# Designing a minibinder for a DUF4325 domain-containing protein

The target is a DUF4325 domain-containing protein from Pseudomonadota.

Target sequence: MAVQKVLNIAKDFSRYPAGRVVTDGPYSGQGFREEFLVPAMEAGEKFTIDLDGTRGYGSSFLEEAFGGLVREGYSSEKILSLLTFQTNDESLIIEIREYIKDA

Starting binder sequence: SVREAALKEARKIIEDHKEDFKKAKPKNIGDVVEVLVKAAKGSKIFKKLIEEIAKEKGIKDPQIAMLELIYDNEEIVLKMVDEILN

Modelled complex:
Amino acid sequence: MAVQKVLNIAKDFSRYPAGRVVTDGPYSGQGFREEFLVPAMEAGEKFTIDLDGTRGYGSSFLEEAFGGLVREGYSSEKILSLLTFQTNDESLIIEIREYIKDA
Amino acid sequence: SVREAALKEARKIIEDHKEDFKKAKPKNIGDVVEVLVKAAKGSKIFKKLIEEIAKEKGIKDPQIAMLELIYDNEEIVLKMVDEILN
């Protein structure tokens, strides 16, 4: 019986995600992508991304984290097959899916 | 207070970097934070005030203290941006 892993941004990365690239600070979208998302994609395992518990997200953070996966060479179809999103703010899911589809 | 002084300096930073904020077209406080954090790197006054806040609150990473200040004062900061850009 497979257990789907949960990646909680607030607990595992930061309650205060901010910025696009690593020169913007330690909790950037690039940093999150490189530390957590790329390894998840390479493992080929399904993950639930829990977006709740942070103080919020900027558009640049989200676009770099998730749109950046497409720019790394992962297909939008593959990304969406492996990543599921959990949040009380469904607009975040819509925004993230748009970045993945439009990158 | 130190928090009030930090918010006043944040306003000055936004004014001094008005074109960066216009270019970013921020939609929410998270968008503002992304521009402000980058712009604030050039302010020694703001850095010192944030370090004082971090010390007062027992926060080890000054960047966390800065983010907390901005998010806890979201309405004030958004109003500053709106007033400066429009």

The structures here are computed, so every effect on binding is a prediction rather than a measurement.

## Round 1

Does changing the binder's Val33 to Leu damage binding to the target?

Prediction: It does; binding suffers. The substitution adds a carbon to a hydrophobic side chain in helix 2. Neither version settles into a reliable position on the target, so there are no contacts to explain the decline. The starting design remains the running best.

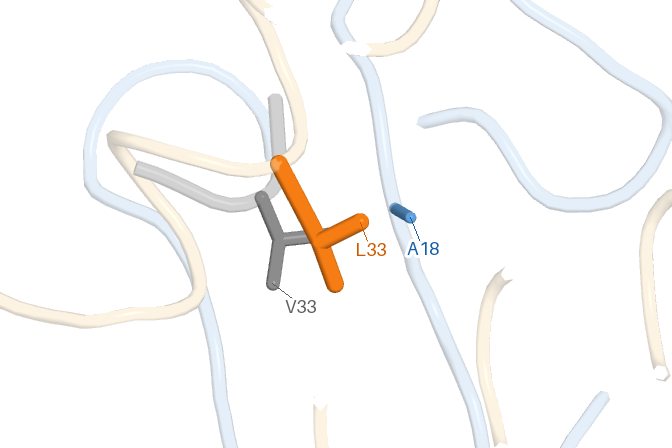
Val33 to Leu near the target's Ala18, with the old side chain in gray, the new one in orange and target residues in blue. Here and below, any dashes link polar atoms that lie close in one sampled model; the text counts only contacts that most of the models share.

## Round 2

After Asp31 to Leu and Tyr71 to Phe, does the binder attach better than before?

Prediction: No, it attaches less well. The binder loses a carboxylate in helix 2 and a hydroxyl in helix 4, both capable of hydrogen bonding. Its placement is uncertain before and after, and the effects of the two substitutions cannot be separated.

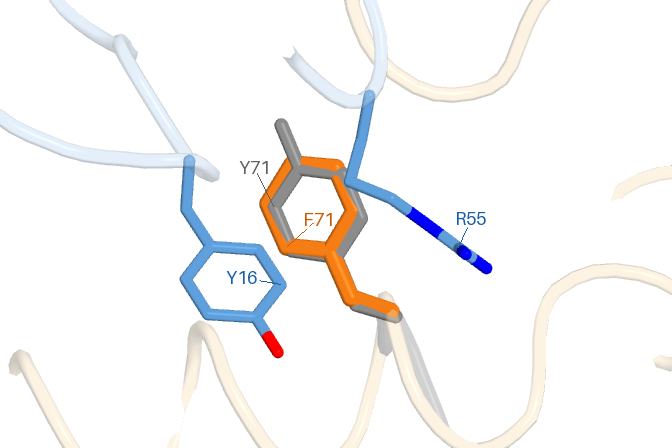
Tyr71 to Phe with the target's Tyr16 and Arg55, the old binder superimposed on the new pose.

## Round 3

Is Glu34 to Met worth making in the binder?

Prediction: Probably not; binding is expected to fall. Methionine keeps a long, flexible side chain at this helix 2 position but removes the negative charge. That loss may matter, although neither model is dependable enough to reveal a partner for the charge.

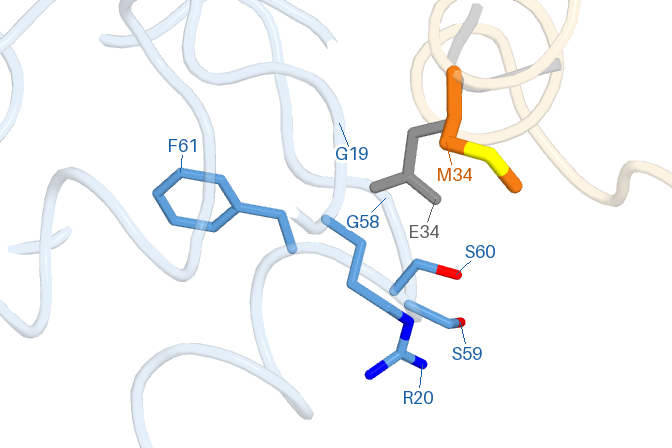
Glu34 to Met with the target's Gly19, Arg20, Gly58, Ser59, Ser60 and Phe61.

## Round 4

Does the Glu68 to Thr variant bind less well than the running best?

Prediction: Yes, less well. Threonine is shorter, uncharged and less suited to a helix than the glutamate it replaces in the binder's helix 4. With no trustworthy arrangement of either complex, the cause stays open.

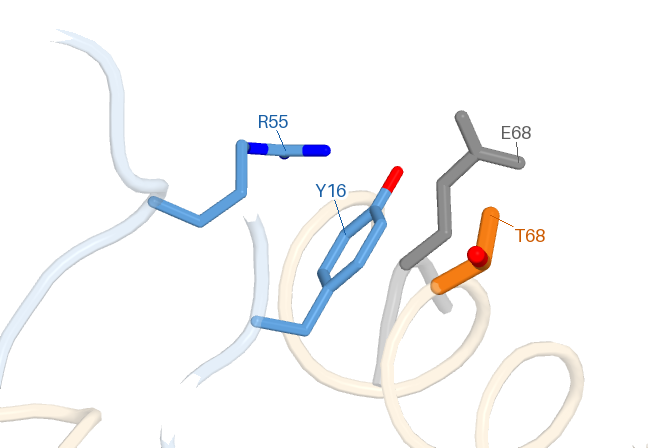
Glu68 to Thr with the target's Tyr16 and Arg55.

## Round 5

Is binding harmed by changing the binder's Asp72 to Tyr?

Prediction: It is; binding weakens. A small acid in helix 4 gives way to a large aromatic ring. The binder still finds no convincing place on the target, so contacts offer no explanation, and the starting design stands.

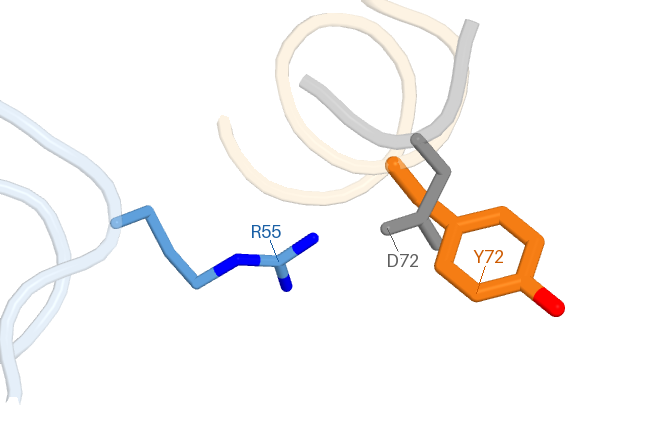
Asp72 to Tyr beside the target's Arg55.

## Round 6

Can you say whether the binder attaches better after Lys47 to Gln and Gln63 to Phe?

Prediction: Yes, it attaches better. A well-defined complex appears where there was none. The binder's Phe63, in helix 4, rests on Gly25, Pro26 and Tyr27 in a target loop, while its Gln47, in helix 3, makes no lasting contact.

Proline and tyrosine rings are good partners for an aromatic side chain, which suggests that Phe63 helps anchor the binder. Neither substitution is tested alone, however, so the gain belongs to the pair. Both carry forward into the new running best.

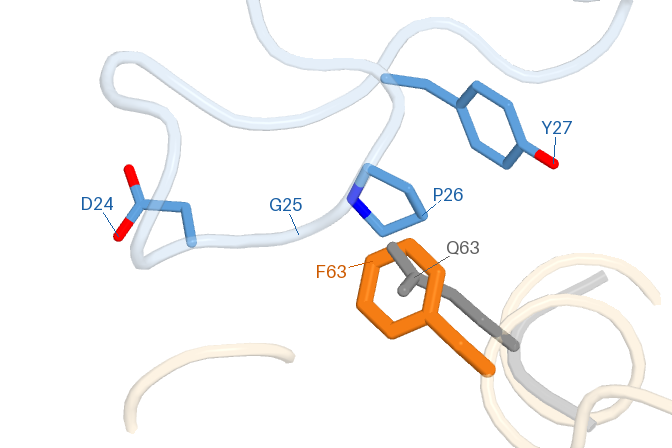
Gln63 to Phe with the target's Asp24, Gly25, Pro26 and Tyr27.

## Round 7

Are Gly30 to Leu and Lys41 to Arg worthwhile for the binder?

Prediction: Probably not; a drop in binding is expected. Both positions lie in helix 2. In the running best, Gly30 grazes the target's Tyr57 and Gly58, and Lys41 hydrogen bonds to the backbone of the target's Thr23. The variant has no reliable placement. Leucine may crowd a close approach, or arginine's broader tip may fit the backbone less well.

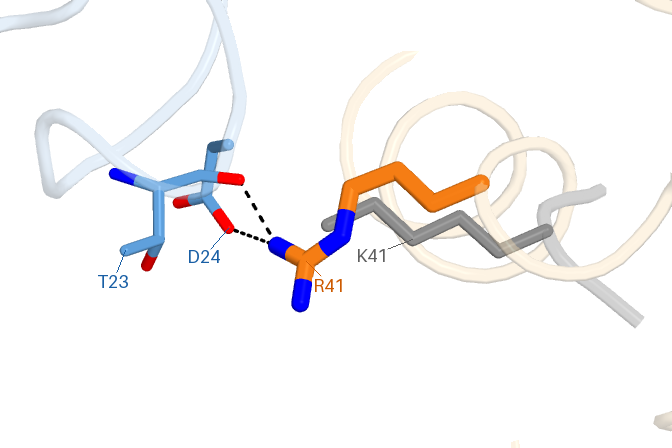
Lys41 to Arg with the target's Thr23 and Asp24.

## Round 8

Does the variant with Asp31 to Asn and Tyr71 to Leu bind less well than the running best?

Prediction: Yes, far less well. The binder's Asp31 hydrogen bonds to both the backbone and the side chain of the target's Ser59. Its Tyr71 lies against the target's Tyr16 and Arg55, with a hydrogen bond from its own backbone to Arg55.

After the substitutions, the complex is no longer well defined. Asparagine keeps aspartate's size without its charge, and leucine lacks tyrosine's flat ring. Either loss could be responsible.

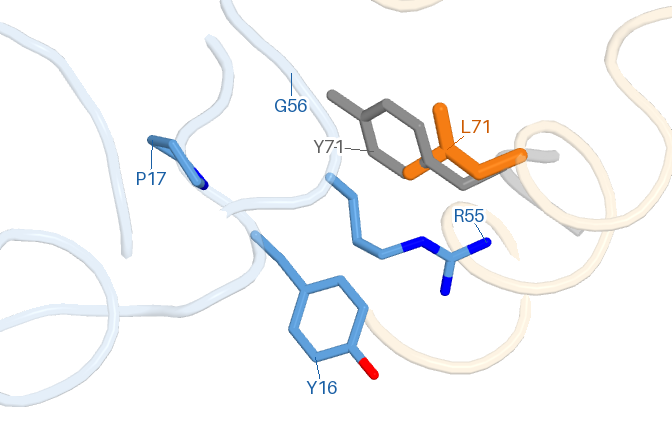
Tyr71 to Leu with the target's Tyr16, Pro17, Arg55 and Gly56.

## Round 9

Do Asp61 to Gly and Tyr71 to Met in the binder damage binding?

Prediction: They do; binding suffers badly. Asp61, in a binder loop, only brushes the target's Pro26, whereas Tyr71 presses against the target's Tyr16 and Arg55. The variant cannot be placed with confidence. Losing the ring is again a plausible cause, but glycine could also loosen the loop leading into helix 4.

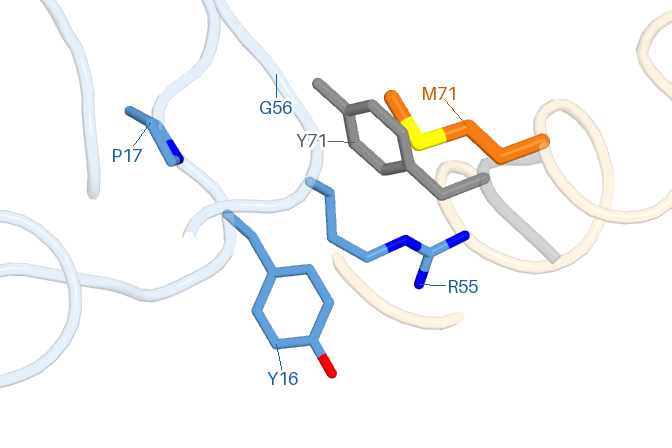
Tyr71 to Met with the target's Tyr16, Pro17, Arg55 and Gly56.

## Round 10

With Glu34 to Leu and Ile64 to Met, does the binder hold the target better than before?

Prediction: No, it holds much less well. The binder's Glu34 sits against the target's Gly58 and Ser60, hydrogen bonding to the backbone of Ser60 and Phe61 and to the Ser60 side chain. The binder's Ile64, in helix 4, touches the target's Tyr16 and Tyr27.

No dependable complex survives the change. Leucine cannot make any of glutamate's side-chain hydrogen bonds, so it is the likelier culprit, though the methionine may contribute.

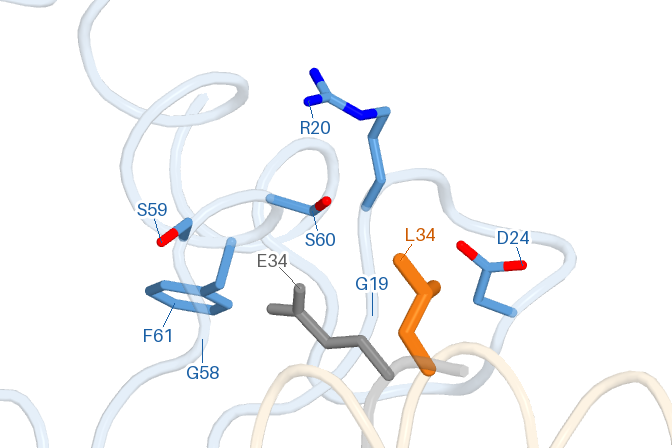
Glu34 to Leu with the target's Gly19, Arg20, Asp24 and Gly58 through Phe61.

## Round 11

Is there anything to gain from Ile64 to Glu in the binder?

Prediction: Not for binding; little change is expected. Glu64 keeps isoleucine's contact with the target's Tyr16 and loses the one with Tyr27. Glutamate's methylene groups may supply enough packing surface, and the Tyr27 contact appears dispensable at this position. The running best keeps Ile64.

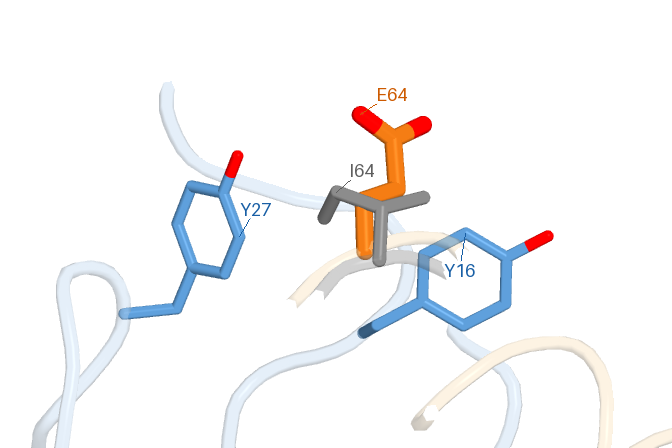
Ile64 to Glu with the target's Tyr16 and Tyr27.

## Round 12

Does the variant with Asp31 to Thr and Glu68 to Val bind less well than the running best?

Prediction: Yes, by a wide margin. The binder gives up two acids: Asp31, which hydrogen bonds to the target's Ser59, and Glu68, which hydrogen bonds to the target's Tyr16. Its position becomes uncertain. Both replacements also branch close to the backbone, which helices tend to disfavor, so lost bonds and less stable helices are both possible causes.

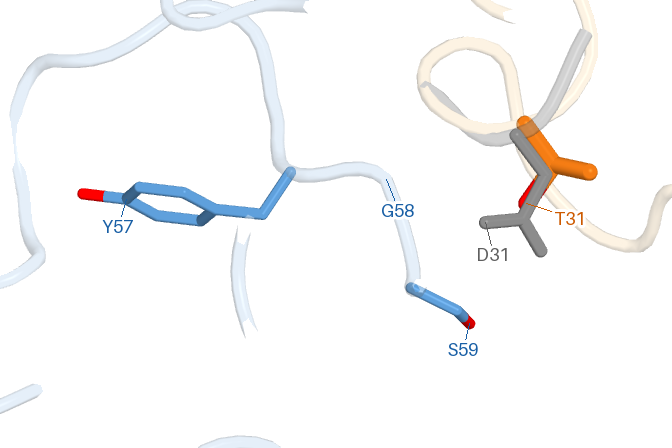
Asp31 to Thr with the target's Tyr57, Gly58 and Ser59.

## Round 13

Does changing the binder's Leu67 to Met hurt binding?

Prediction: It doesn't; binding improves greatly. Leu67, in helix 4, contacts the target's Tyr16 and Ala18, while Met67 contacts only Tyr16. The gains come elsewhere. The binder's Glu34 now packs against the target's Ala18 and hydrogen bonds to the backbone of Gly19, and the binder's Tyr71 reaches the target's Gly56. Meanwhile, the binder's Phe63 and Ile64 lose touch with the target's Gly25 and Tyr27, respectively.

Unbranched, flexible methionine may let the binder settle differently, making room for Glu34 beside the target's loop. A substitution can thus help through other residues' contacts. Met67 joins Gln47 and Phe63 in the running best.

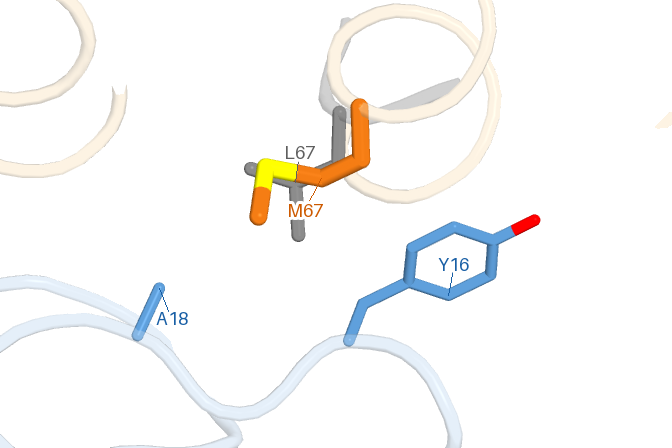
Leu67 to Met with the target's Tyr16 and Ala18.

## Round 14

Can you say whether Glu34 to Asn and Glu68 to Trp make the binder attach better?

Prediction: No, it attaches far less well. In the running best, Glu34 hydrogen bonds to the target's backbone at Gly19, Ser60 and Phe61, and Glu68 both packs against and hydrogen bonds to the target's Tyr16. The variant lacks a reliable fit. Asparagine is polar but may be too short and is uncharged, while tryptophan may be too bulky. The blame cannot be divided between them.

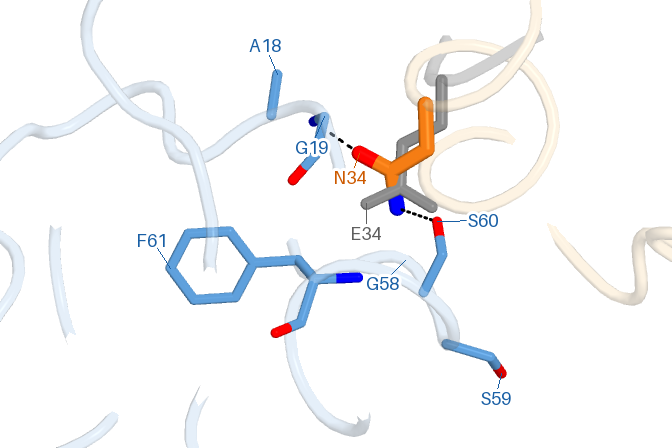
Glu34 to Asn with the target's Ala18, Gly19 and Gly58 through Phe61.

## Round 15

Would Lys27 to Met be worth adding to the binder?

Prediction: Probably not; binding is expected to fall sharply. Lys27, in a binder loop, makes only glancing contact with the target's Ser59 and Glu95, and Met27 makes no persistent contact. Such light contacts hardly explain so large an effect. One possibility is that lysine's positive charge attracts Glu95 even without a firm salt bridge.

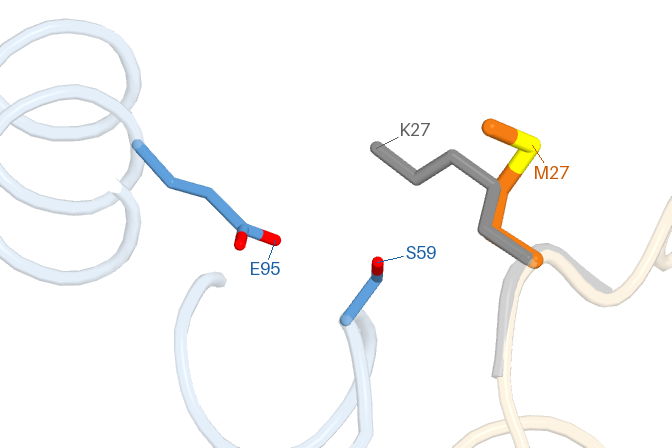
Lys27 to Met with the target's Ser59 and Glu95.

## Round 16

Does the Glu34 to Ile variant bind less well than the running best?

Prediction: Yes, much less well. Here the binder's Glu34 changes alone. Its packing against the target's Ala18, Gly19, Gly58 and Ser60 and its network of hydrogen bonds give way to an ill-defined complex.

The target's Ser60 and Phe61 lie at the start of a helix, where free backbone NH groups suit a carboxylate. A need for both reach and negative charge would fit the poorer results of every variant carrying Met, Leu, Asn or Ile here.

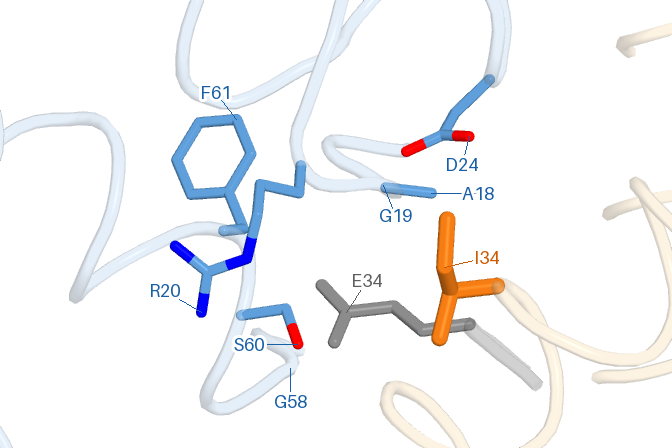
Glu34 to Ile with the target's Ala18, Gly19, Arg20, Asp24, Gly58, Ser60 and Phe61.

## Round 17

Does the binder's Ala39 to Ser substitution damage binding?

Prediction: It doesn't; binding is about the same. Neither side chain at this helix 2 position keeps in contact with the target, so the added hydroxyl probably has little to act on. The running best retains Ala39.

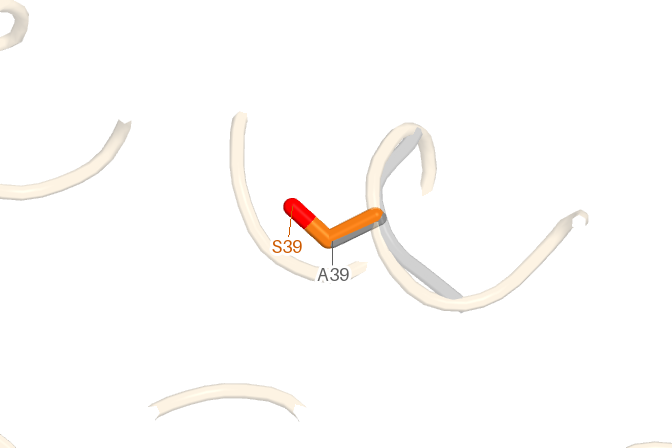
Ala39 to Ser, with no target residue close enough to be drawn.

## What the predictions favor

The best design overall comes from round 13 and carries Lys47 to Gln, Gln63 to Phe and Leu67 to Met. It is predicted to bind far better than the starting design, with a confidently modeled interface.

Final binder sequence: SVREAALKEARKIIEDHKEDFKKAKPKNIGDVVEVLVKAAKGSKIFQKLIEEIAKEKGIKDPFIAMMELIYDNEEIVLKMVDEILN

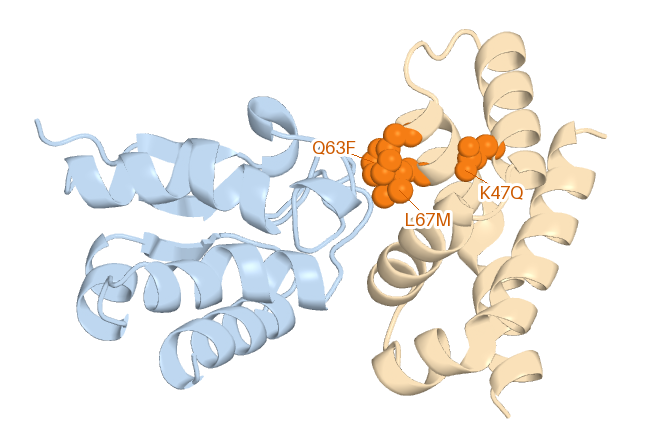
The final complex, with the target in pale blue, the binder in pale orange and the side chains that differ from the start as orange spheres.

On the binder's helix 2, the predictions favor charged side chains that meet the target's backbone. Glu34 has the clearest support, bridging the target's Gly19 and the helix start at Ser60 and Phe61. Asp31 bonds to the target's Ser59. Lys38 and Lys41 lie against the target's Asp24, and Lys41 also bonds to the backbone of Thr23.

On helix 4, they favor packing around the target's aromatic residues. The binder's Phe63 covers the target's Pro26 and Tyr27, while Ile64, Met67, Glu68 and Tyr71 gather around the target's Tyr16. Position 67 does much better with methionine than with leucine, whereas position 64 tolerates glutamate. The target's Arg55 meets the binder's Tyr71 and forms a salt bridge with its Asp72.

The predictions argue against removing the binder's acids at 34, 68 and 72, or swapping its Lys27 for methionine. Replacing Asp31 or Tyr71, or enlarging Gly30, also looks risky, although those positions change only in paired substitutions. Above all, they disfavor a hydrophobic side chain where the target offers backbone hydrogen bonds to a glutamate.